# Editing a nanobody against the glycine cleavage H protein

Let's begin with a lysine on a loop between two strands. In the glycine cleavage system H protein, here from Propionibacterium, this is the residue that normally carries the lipoyl arm. Our nanobody is modelled beside it, across several strands and a helical patch.

Here is the target: MDIPAELRYSIEHEWVRIDGSVARIGVTAYATSALGDIVYVSLPTVGSSVVAQDACGELESTKSVSDLFAPVSGVVTSVNNAVIENPESIGTDPYGEGWLFDVELSDPSQVDTLLNASGYAAHVEQQG

And here is our starting binder: QVQLVESVGGLVQPGDSLRLSCAASGPNFRIYAMAWFRQVPGKEREFVSHIRALGRTFYADSVEGRFTISRDSAKRTVYLQMNTLAPEDTAAYYCAASLRDFINYGIEEDYDSWGQGTLVTVSS

Backbone model:
Amino acid sequence: MDIPAELRYSIEHEWVRIDGSVARIGVTAYATSALGDIVYVSLPTVGSSVVAQDACGELESTKSVSDLFAPVSGVVTSVNNAVIENPESIGTDPYGEGWLFDVELSDPSQVDTLLNASGYAAHVEQQG
Amino acid sequence: QVQLVESVGGLVQPGDSLRLSCAASGPNFRIYAMAWFRQVPGKEREFVSHIRALGRTFYADSVEGRFTISRDSAKRTVYLQMNTLAPEDTAAYYCAASLRDFINYGIEEDYDSWGQGTLVTVSS
């Protein structure tokens, strides 16, 4: 299972890429594998606030549904309109073109609560 | 152990309405979704309705338009408003909760916690 070493992760299977004060958020390859073929995504509105560990959107596949949780708190600065129109790209390139939304961090120390790649790998292994 | 407690059901007449509630208690596990199933004696449980954390809802064809699922996230409580009840709605109604994110909402095996059930009888 692909778990990029440079990213941070939530237990709800979101990845976070930090670039200065901006966090880019998507879902992991594990999440896309568990969901199957993604056919629908709901993302937070640009300009709205998200709160860490709260649901802020949804993913739906042909087999199952999942909530999208914010891994960090802040203000949504952008959303990936391409995945809204073509949700399958979330599954085919979850760490690249399948990104979901960007957040301007309200508090940069939030990254300390996120898992590193090895911590997330252990979490996924416990999921069985 | 999340525990689910349904409200008392009842005996009603055709065309009546009834509202069920179900409150979750116990350890602070994340509840990803709550749902209602029902069971007529001698038959398997059948899906009635499901609600996600952000309020998206799903219904069995047999109840869509007549039943409404809703939730109060602050109270960890789900409700089922049942309108235009008919004798075929007579069943034990069960509240269910998912502690897993990725589920098929219509499959009872995908739910982790269940209430004891509450009987709704619609007279014929």
């Amino acid at each position: 299972m692909d778990i990029p070493a440079e990213l941070r992760y939530s237990i709800e299977h979101e990845w976070v890429r930090i670039d200065g004060s901006v966090a880019r958020i998507g879902v992991t390859a594990y999440a896309t594998s568990a969901l199957g073929d993604i056919v629908y995504v709901s993302l937070p509105t640009v300009g709205s606030s998200v709160v860490a560990q709260d649901a802020c959107g949804e993913l739906e596949s042909t087999k199952s549904v999942s909530d999208l949780f914010a891994p960090v708190s802040g203000v949504v600065t952008s959303v990936n309109n391409a995945v809204i129109e073509n949700p399958e790209s979330i599954g085919t390139d979850p760490y690249g073109e399948g990104w979901l939304f960007d957040v301007e961090l309200s508090d940069p120390s939030q990254v300390d609560t996120l898992l590193n790649a090895s911590g997330y790998a252990a979490h996924v292994e416990q999921q069985g | 152990q999340v525990q689910l407690v349904e409200s008392v059901g009842g005996l009603v007449q055709p065309g009546d309405s009834l509202r069920l509630s179900c409150a979750a208690s116990g350890p602070n596990f994340r509840i990803y979704a709550m749902a209602w199933f029902r069971q007529v004696p001698g038959k398997e449980r059948e899906f009635v309705s499901h609600i996600r954390a952000l309020g998206r809802t799903f219904y069995a064809d047999s109840v869509e338009g007549r039943f409404t699922i809703s939730r109060d996230s602050a109270k960890r409580t789900v409700y089922l408003q049942m309108n235009t009840l008919a004798p075929e709605d007579t069943a034990a109604y069960y509240c269910a909760a998912s502690l897993r994110d990725f589920i098929n909402y219509g499959i009872e095996e995908d739910y982790d916690s269940w209430g004891q059930g509450t009987l709704v009888t619609v007279s014929s």

Numbering runs sequentially along each chain, with no antibody scheme, making that lysine the target's Lys63. Every structure and every effect on binding comes from a computer prediction, and nothing is measured. Each round makes one or more swaps in the best design so far, which we'll call the template.

## Round 1: F102N/I103S

We start in CDR3 with F102N/I103S, which is predicted to weaken binding. In the template, Phe102 rests against the target's His13, Ala31, Ala34, Leu35 and Ser66, while Ile103 pairs its backbone with target Val65. The variant cannot be placed reliably. A small, polar asparagine probably suits that largely hydrophobic patch poorly, though we can't separate the two swaps.

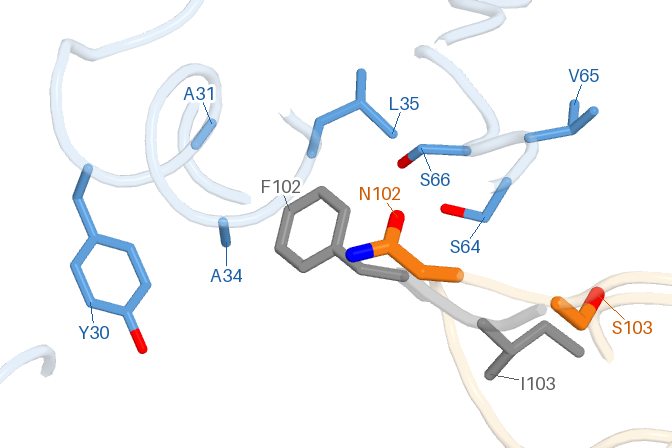
F102N/I103S near target Ala31, Leu35 and Val65, with old side chains gray, new ones orange and target residues blue. The close-ups each come from a single predicted structure, whose polar contacts are dashed; the text goes by what most predictions agree on, which may be fewer bonds.

## Round 2: R30Y

R30Y, in CDR1, is expected to reduce affinity. The binder's Arg30 forms a salt bridge with target Glu12, hydrogen-bonds to the backbone of Gln53 and leans on Phe69. With tyrosine, the binding geometry becomes uncertain. A ring could plausibly meet Phe69, but it brings no positive charge for Glu12.

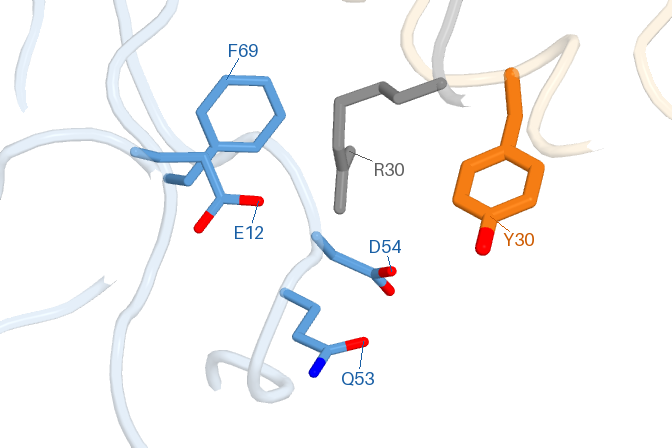
R30Y, laid onto the template's pose, with target Glu12, Gln53 and Phe69.

## Round 3: R30I/R56Q

Next comes R30I/R56Q, and binding is predicted to weaken sharply. Arg56, in CDR2, lies against target Tyr40 and Glu58 and forms salt bridges with Glu58 and Glu60. Both swaps therefore remove positive charges facing acidic residues, a likely reason that no dependable arrangement emerges. How the cost divides between them is unknown.

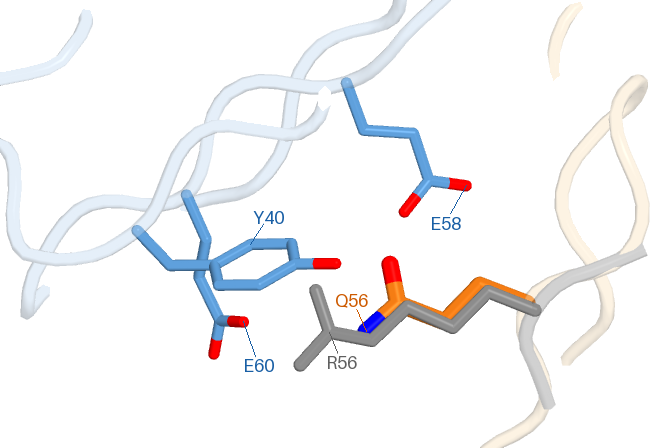
R56Q, laid onto the template's pose, with target Tyr40, Glu58 and Glu60.

## Round 4: R52S

With R52S in CDR2, we expect reduced affinity. Arg52 reaches across the target's Val65 and Ser66 and forms a salt bridge with Asp67. Serine is neutral and presumably too short for either job, and the variant's position on the target is unresolved.

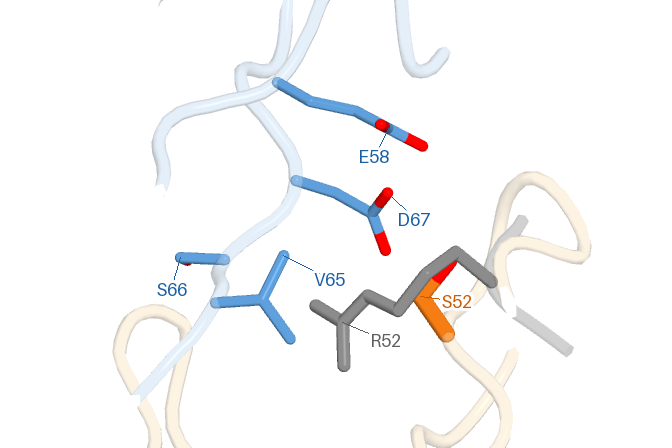
R52S beside target Val65, Ser66 and Asp67.

## Round 5: R30V

Back in CDR1, R30V is predicted to weaken binding. Again we get no trustworthy complex. Both an aromatic and a small branched side chain have now fallen short here, suggesting that arginine's charge and reach toward target Glu12 and Gln53 matter. Our template is still the starting design.

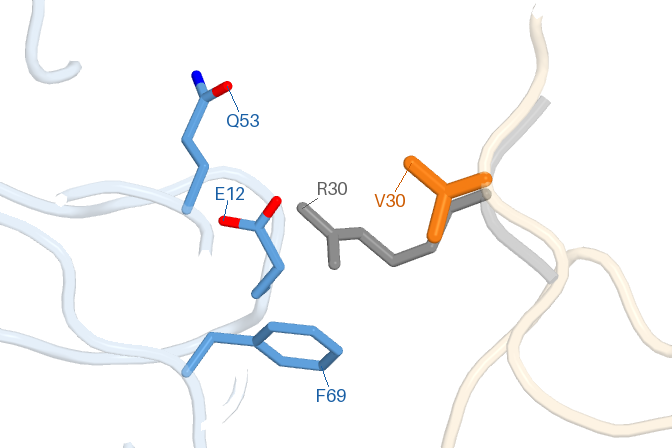
R30V with target Glu12, Gln53 and Phe69.

## Round 6: L54I/D101Q

Changing CDR2 and CDR3 together, L54I/D101Q is expected to enhance affinity. The binder's Asp101 hydrogen-bonds to target Ser66 and the backbone of Asp67, but this puts its negative charge near Asp67's own. Neutral Gln101 keeps a bond to Ser66, lies against target Glu12 and hydrogen-bonds to that residue's backbone.

Meanwhile, the binder's Leu54 covers target Ala55, Cys56 and Gly57. Ile54 trades Gly57 for Asp67, which now also receives hydrogen bonds from the backbones of binder Ala53 and Ile54, plus packing from Arg52. Relieved repulsion and a better seated CDR2 could each contribute. We carry both swaps forward.

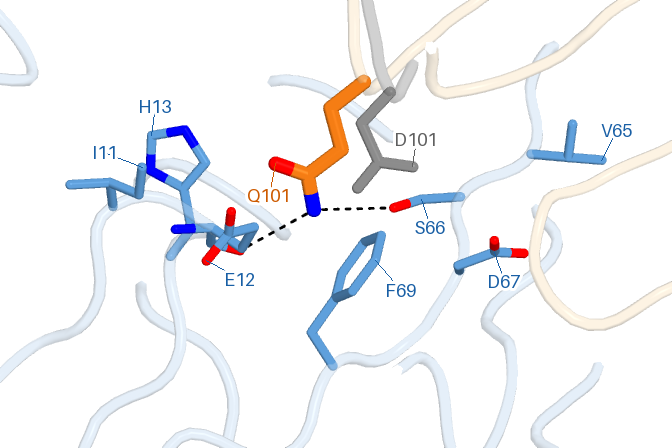
D101Q among target Glu12, Ser66 and Asp67.

## Round 7: R52H

On this new template, R52H is predicted to weaken binding. Histidine still touches target Val65, Ser66 and Asp67, but arginine's salt bridge to Asp67 and its hydrogen bond to the Ser66 backbone disappear. Shorter and mostly uncharged, histidine suggests that packing alone is not enough here. We keep arginine.

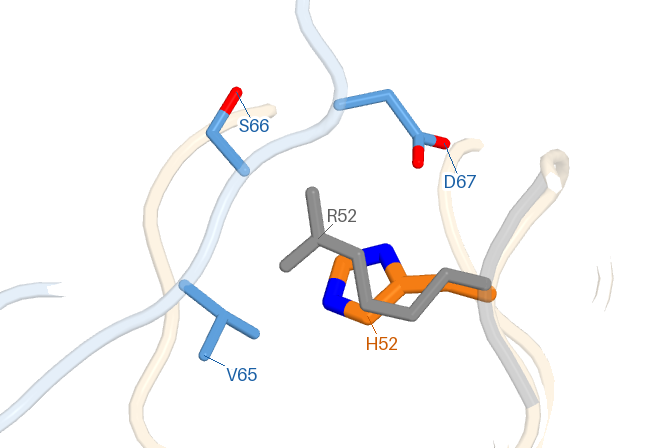
R52H against target Val65, Ser66 and Asp67.

## Round 8: F102H

Now take F102H, which is expected to reduce affinity greatly. The variant has no reliable placement, so we reason from the template. Histidine retains a flat ring but is smaller and more polar, probably a poor match for the target's helical Ala31, Ala34 and Leu35. This time the effect belongs to position 102 alone.

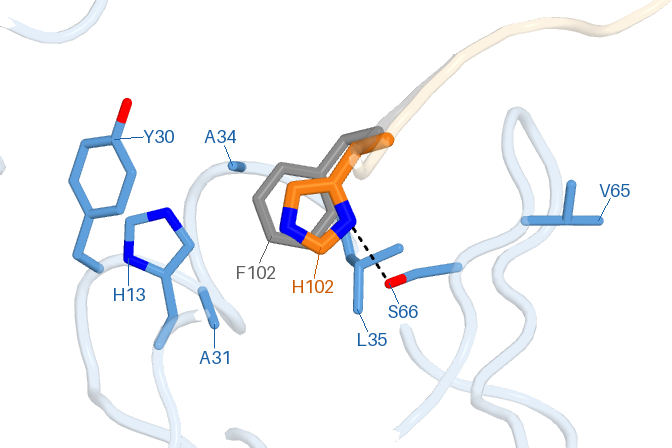
F102H with target His13, Ala31, Ala34 and Leu35.

## Round 9: Q101A

Trimming a side chain with Q101A is predicted to weaken binding. Alanine bonds to target Ser66 through its backbone but gives up glutamine's contacts with Glu12. Elsewhere, binder Tyr32 gains a hydrogen bond to Glu12, while Ile54 picks up target Gly57 and loses its backbone bond to Asp67. Since alanine is neutral too, glutamine apparently offers more than the absence of a negative charge, and it stays.

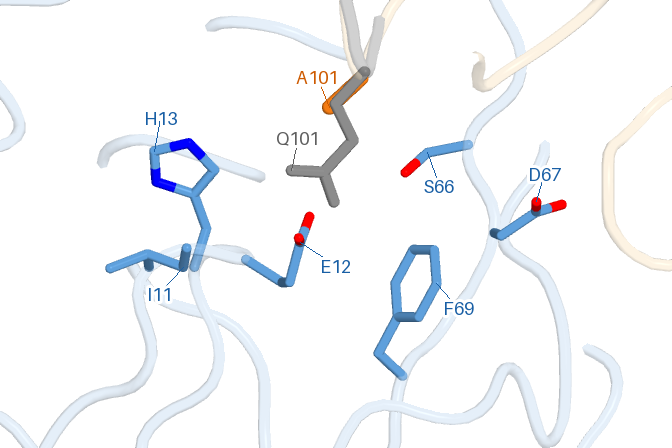
Q101A near target Glu12, Ser66 and Asp67.

## Round 10: R52W/F102I

For R52W/F102I, the expected reduction in affinity is large. Bulky tryptophan cannot replace the salt bridge to target Asp67, and isoleucine, though hydrophobic, lacks phenylalanine's broad face for the helical patch. Either or both could be responsible, and there is no credible complex to inspect.

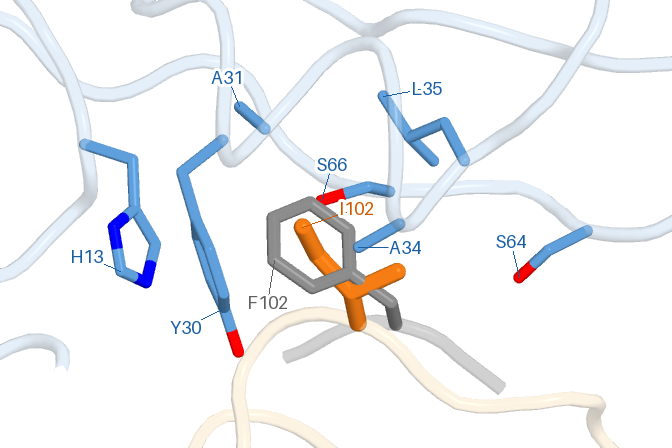
F102I beside target His13, Ala31, Ala34 and Leu35.

## Round 11: R56I/I103P

R56I/I103P is predicted to weaken binding severely. Isoleucine removes the charge that pairs with target Glu58 and Glu60. Proline constrains the backbone and has no amide hydrogen, so it may disrupt the pairing with target Val65. These remain inferences, because the swaps come together and the binder's placement is uncertain.

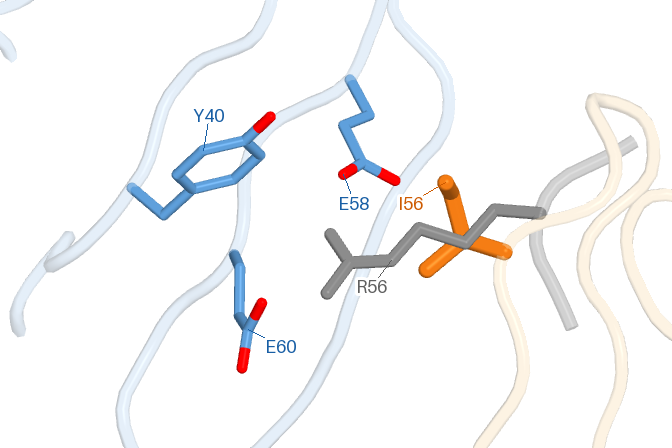
R56I with target Tyr40, Glu58 and Glu60.

## Round 12: N104Q

N104Q lengthens a CDR3 side chain by one methylene and is expected to enhance affinity substantially. Asn104 only grazes the target's Lys63, our opening lysine, and Ser64. Gln104 settles against both, plausibly thanks to its extra reach.

The rest of the binder adjusts too. Tyr32 hydrogen-bonds to target Glu12, Arg52 adds a salt bridge to Glu58, and Ala53 meets Phe69, although Arg52 and Arg56 lose some packing. The benefit may thus be spread across the interface. Gln104 joins the template.

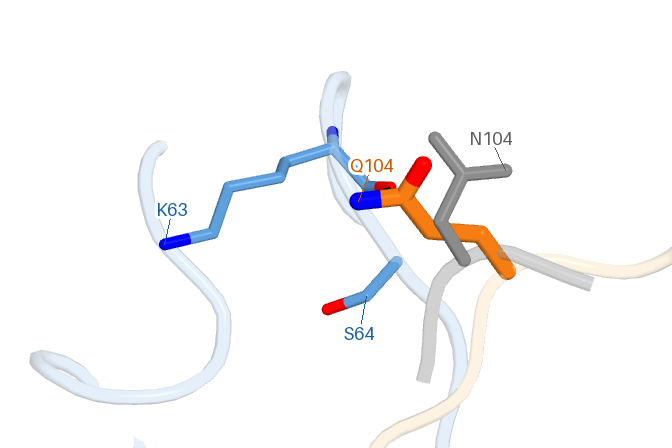
N104Q next to target Lys63 and Ser64.

## Round 13: Y32F

Y32F, in CDR1, leaves predicted affinity about the same. Without the hydroxyl, the hydrogen bond and packing with target Glu12 go, while the ring stays on Phe69. Binder Ala53 also slips off Phe69. Those lost contacts seem to contribute little, and the template keeps tyrosine.

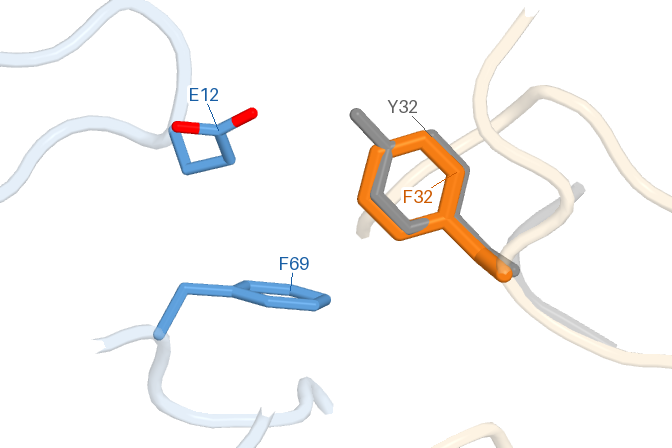
Y32F with target Glu12 and Phe69.

## Round 14: I103M

In CDR3, I103M is predicted to strengthen binding. Isoleucine and methionine make the same main-chain hydrogen bond with target Val65, so the contacts don't explain the gain. Methionine is more flexible and unbranched, but any link to the outcome is a guess. We carry it forward.

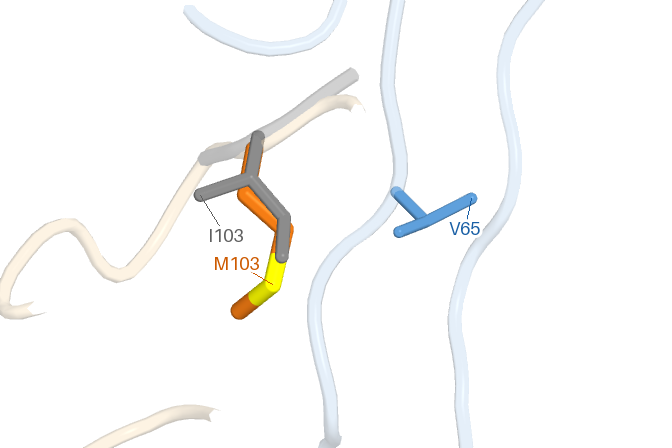
I103M alongside target Val65.

## Round 15: Y32F/E109G

With Y32F/E109G, we expect essentially unchanged affinity. The binder's Phe32 again holds on to target Phe69 and lets go of Glu12. Position 109, in CDR3, makes no lasting contact with the target as either glutamate or glycine. Neither swap is kept.

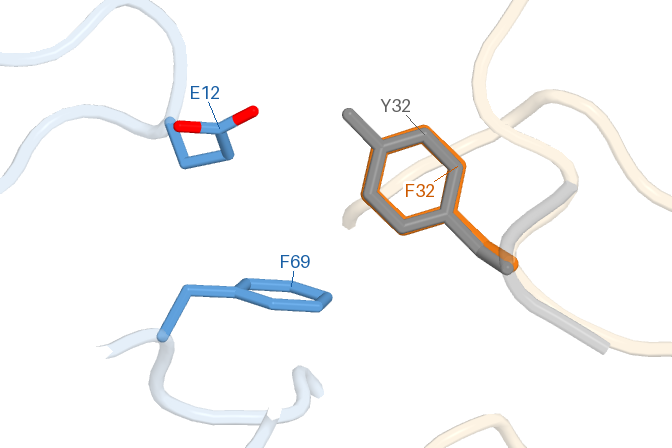
Y32F near target Glu12 and Phe69.

## The final design: L54I/D101Q/I103M/N104Q

Our best design is the template from round 14. It is predicted to bind far more strongly than the start, and its interface is modelled with confidence.

Here is its sequence: QVQLVESVGGLVQPGDSLRLSCAASGPNFRIYAMAWFRQVPGKEREFVSHIRAIGRTFYADSVEGRFTISRDSAKRTVYLQMNTLAPEDTAAYYCAASLRQFMQYGIEEDYDSWGQGTLVTVSS

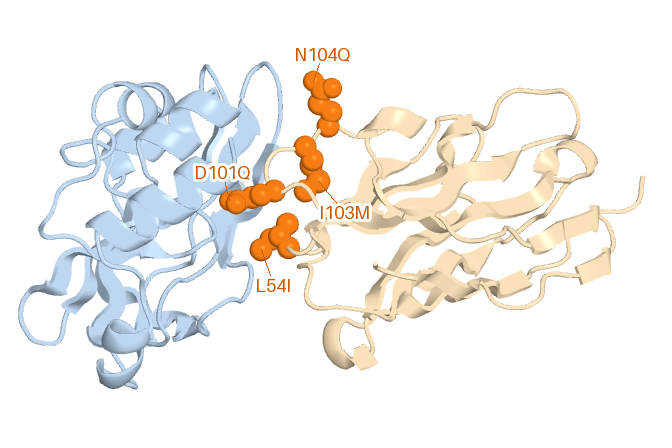
The whole final complex, with the target pale blue, the binder pale orange and side chains that differ from the start as orange spheres.

So what does this target want? The predictions favor long, positive side chains facing its acidic residues: binder Arg30 for target Glu12, Arg52 for Glu58 and Asp67, and probably Arg56 for Glu58, although that position is only changed in pairs. They also favor a nonpolar aromatic ring, the binder's Phe102, on the helical patch.

Around those anchors, they favor glutamine at binder position 101, reaching target Glu12 and Ser66, and at 104, where it finally hydrogen-bonds to the Lys63 backbone and rests on Ser64. Methionine is preferred to isoleucine at binder position 103, whose backbone pairs with target Val65. The binder's Ile54 covers target Ala55 through Gly57 and, with Ala53, offers backbone bonds to Asp67, though its separate benefit is untested. At binder position 32, tyrosine and phenylalanine serve about equally.

Finally, the predictions argue against neutralizing those arginines, making position 102 smaller and more polar, or cutting Gln101 back to alanine. More tentatively, they discourage an acid near target Asp67 and a proline where the binder's backbone meets Val65.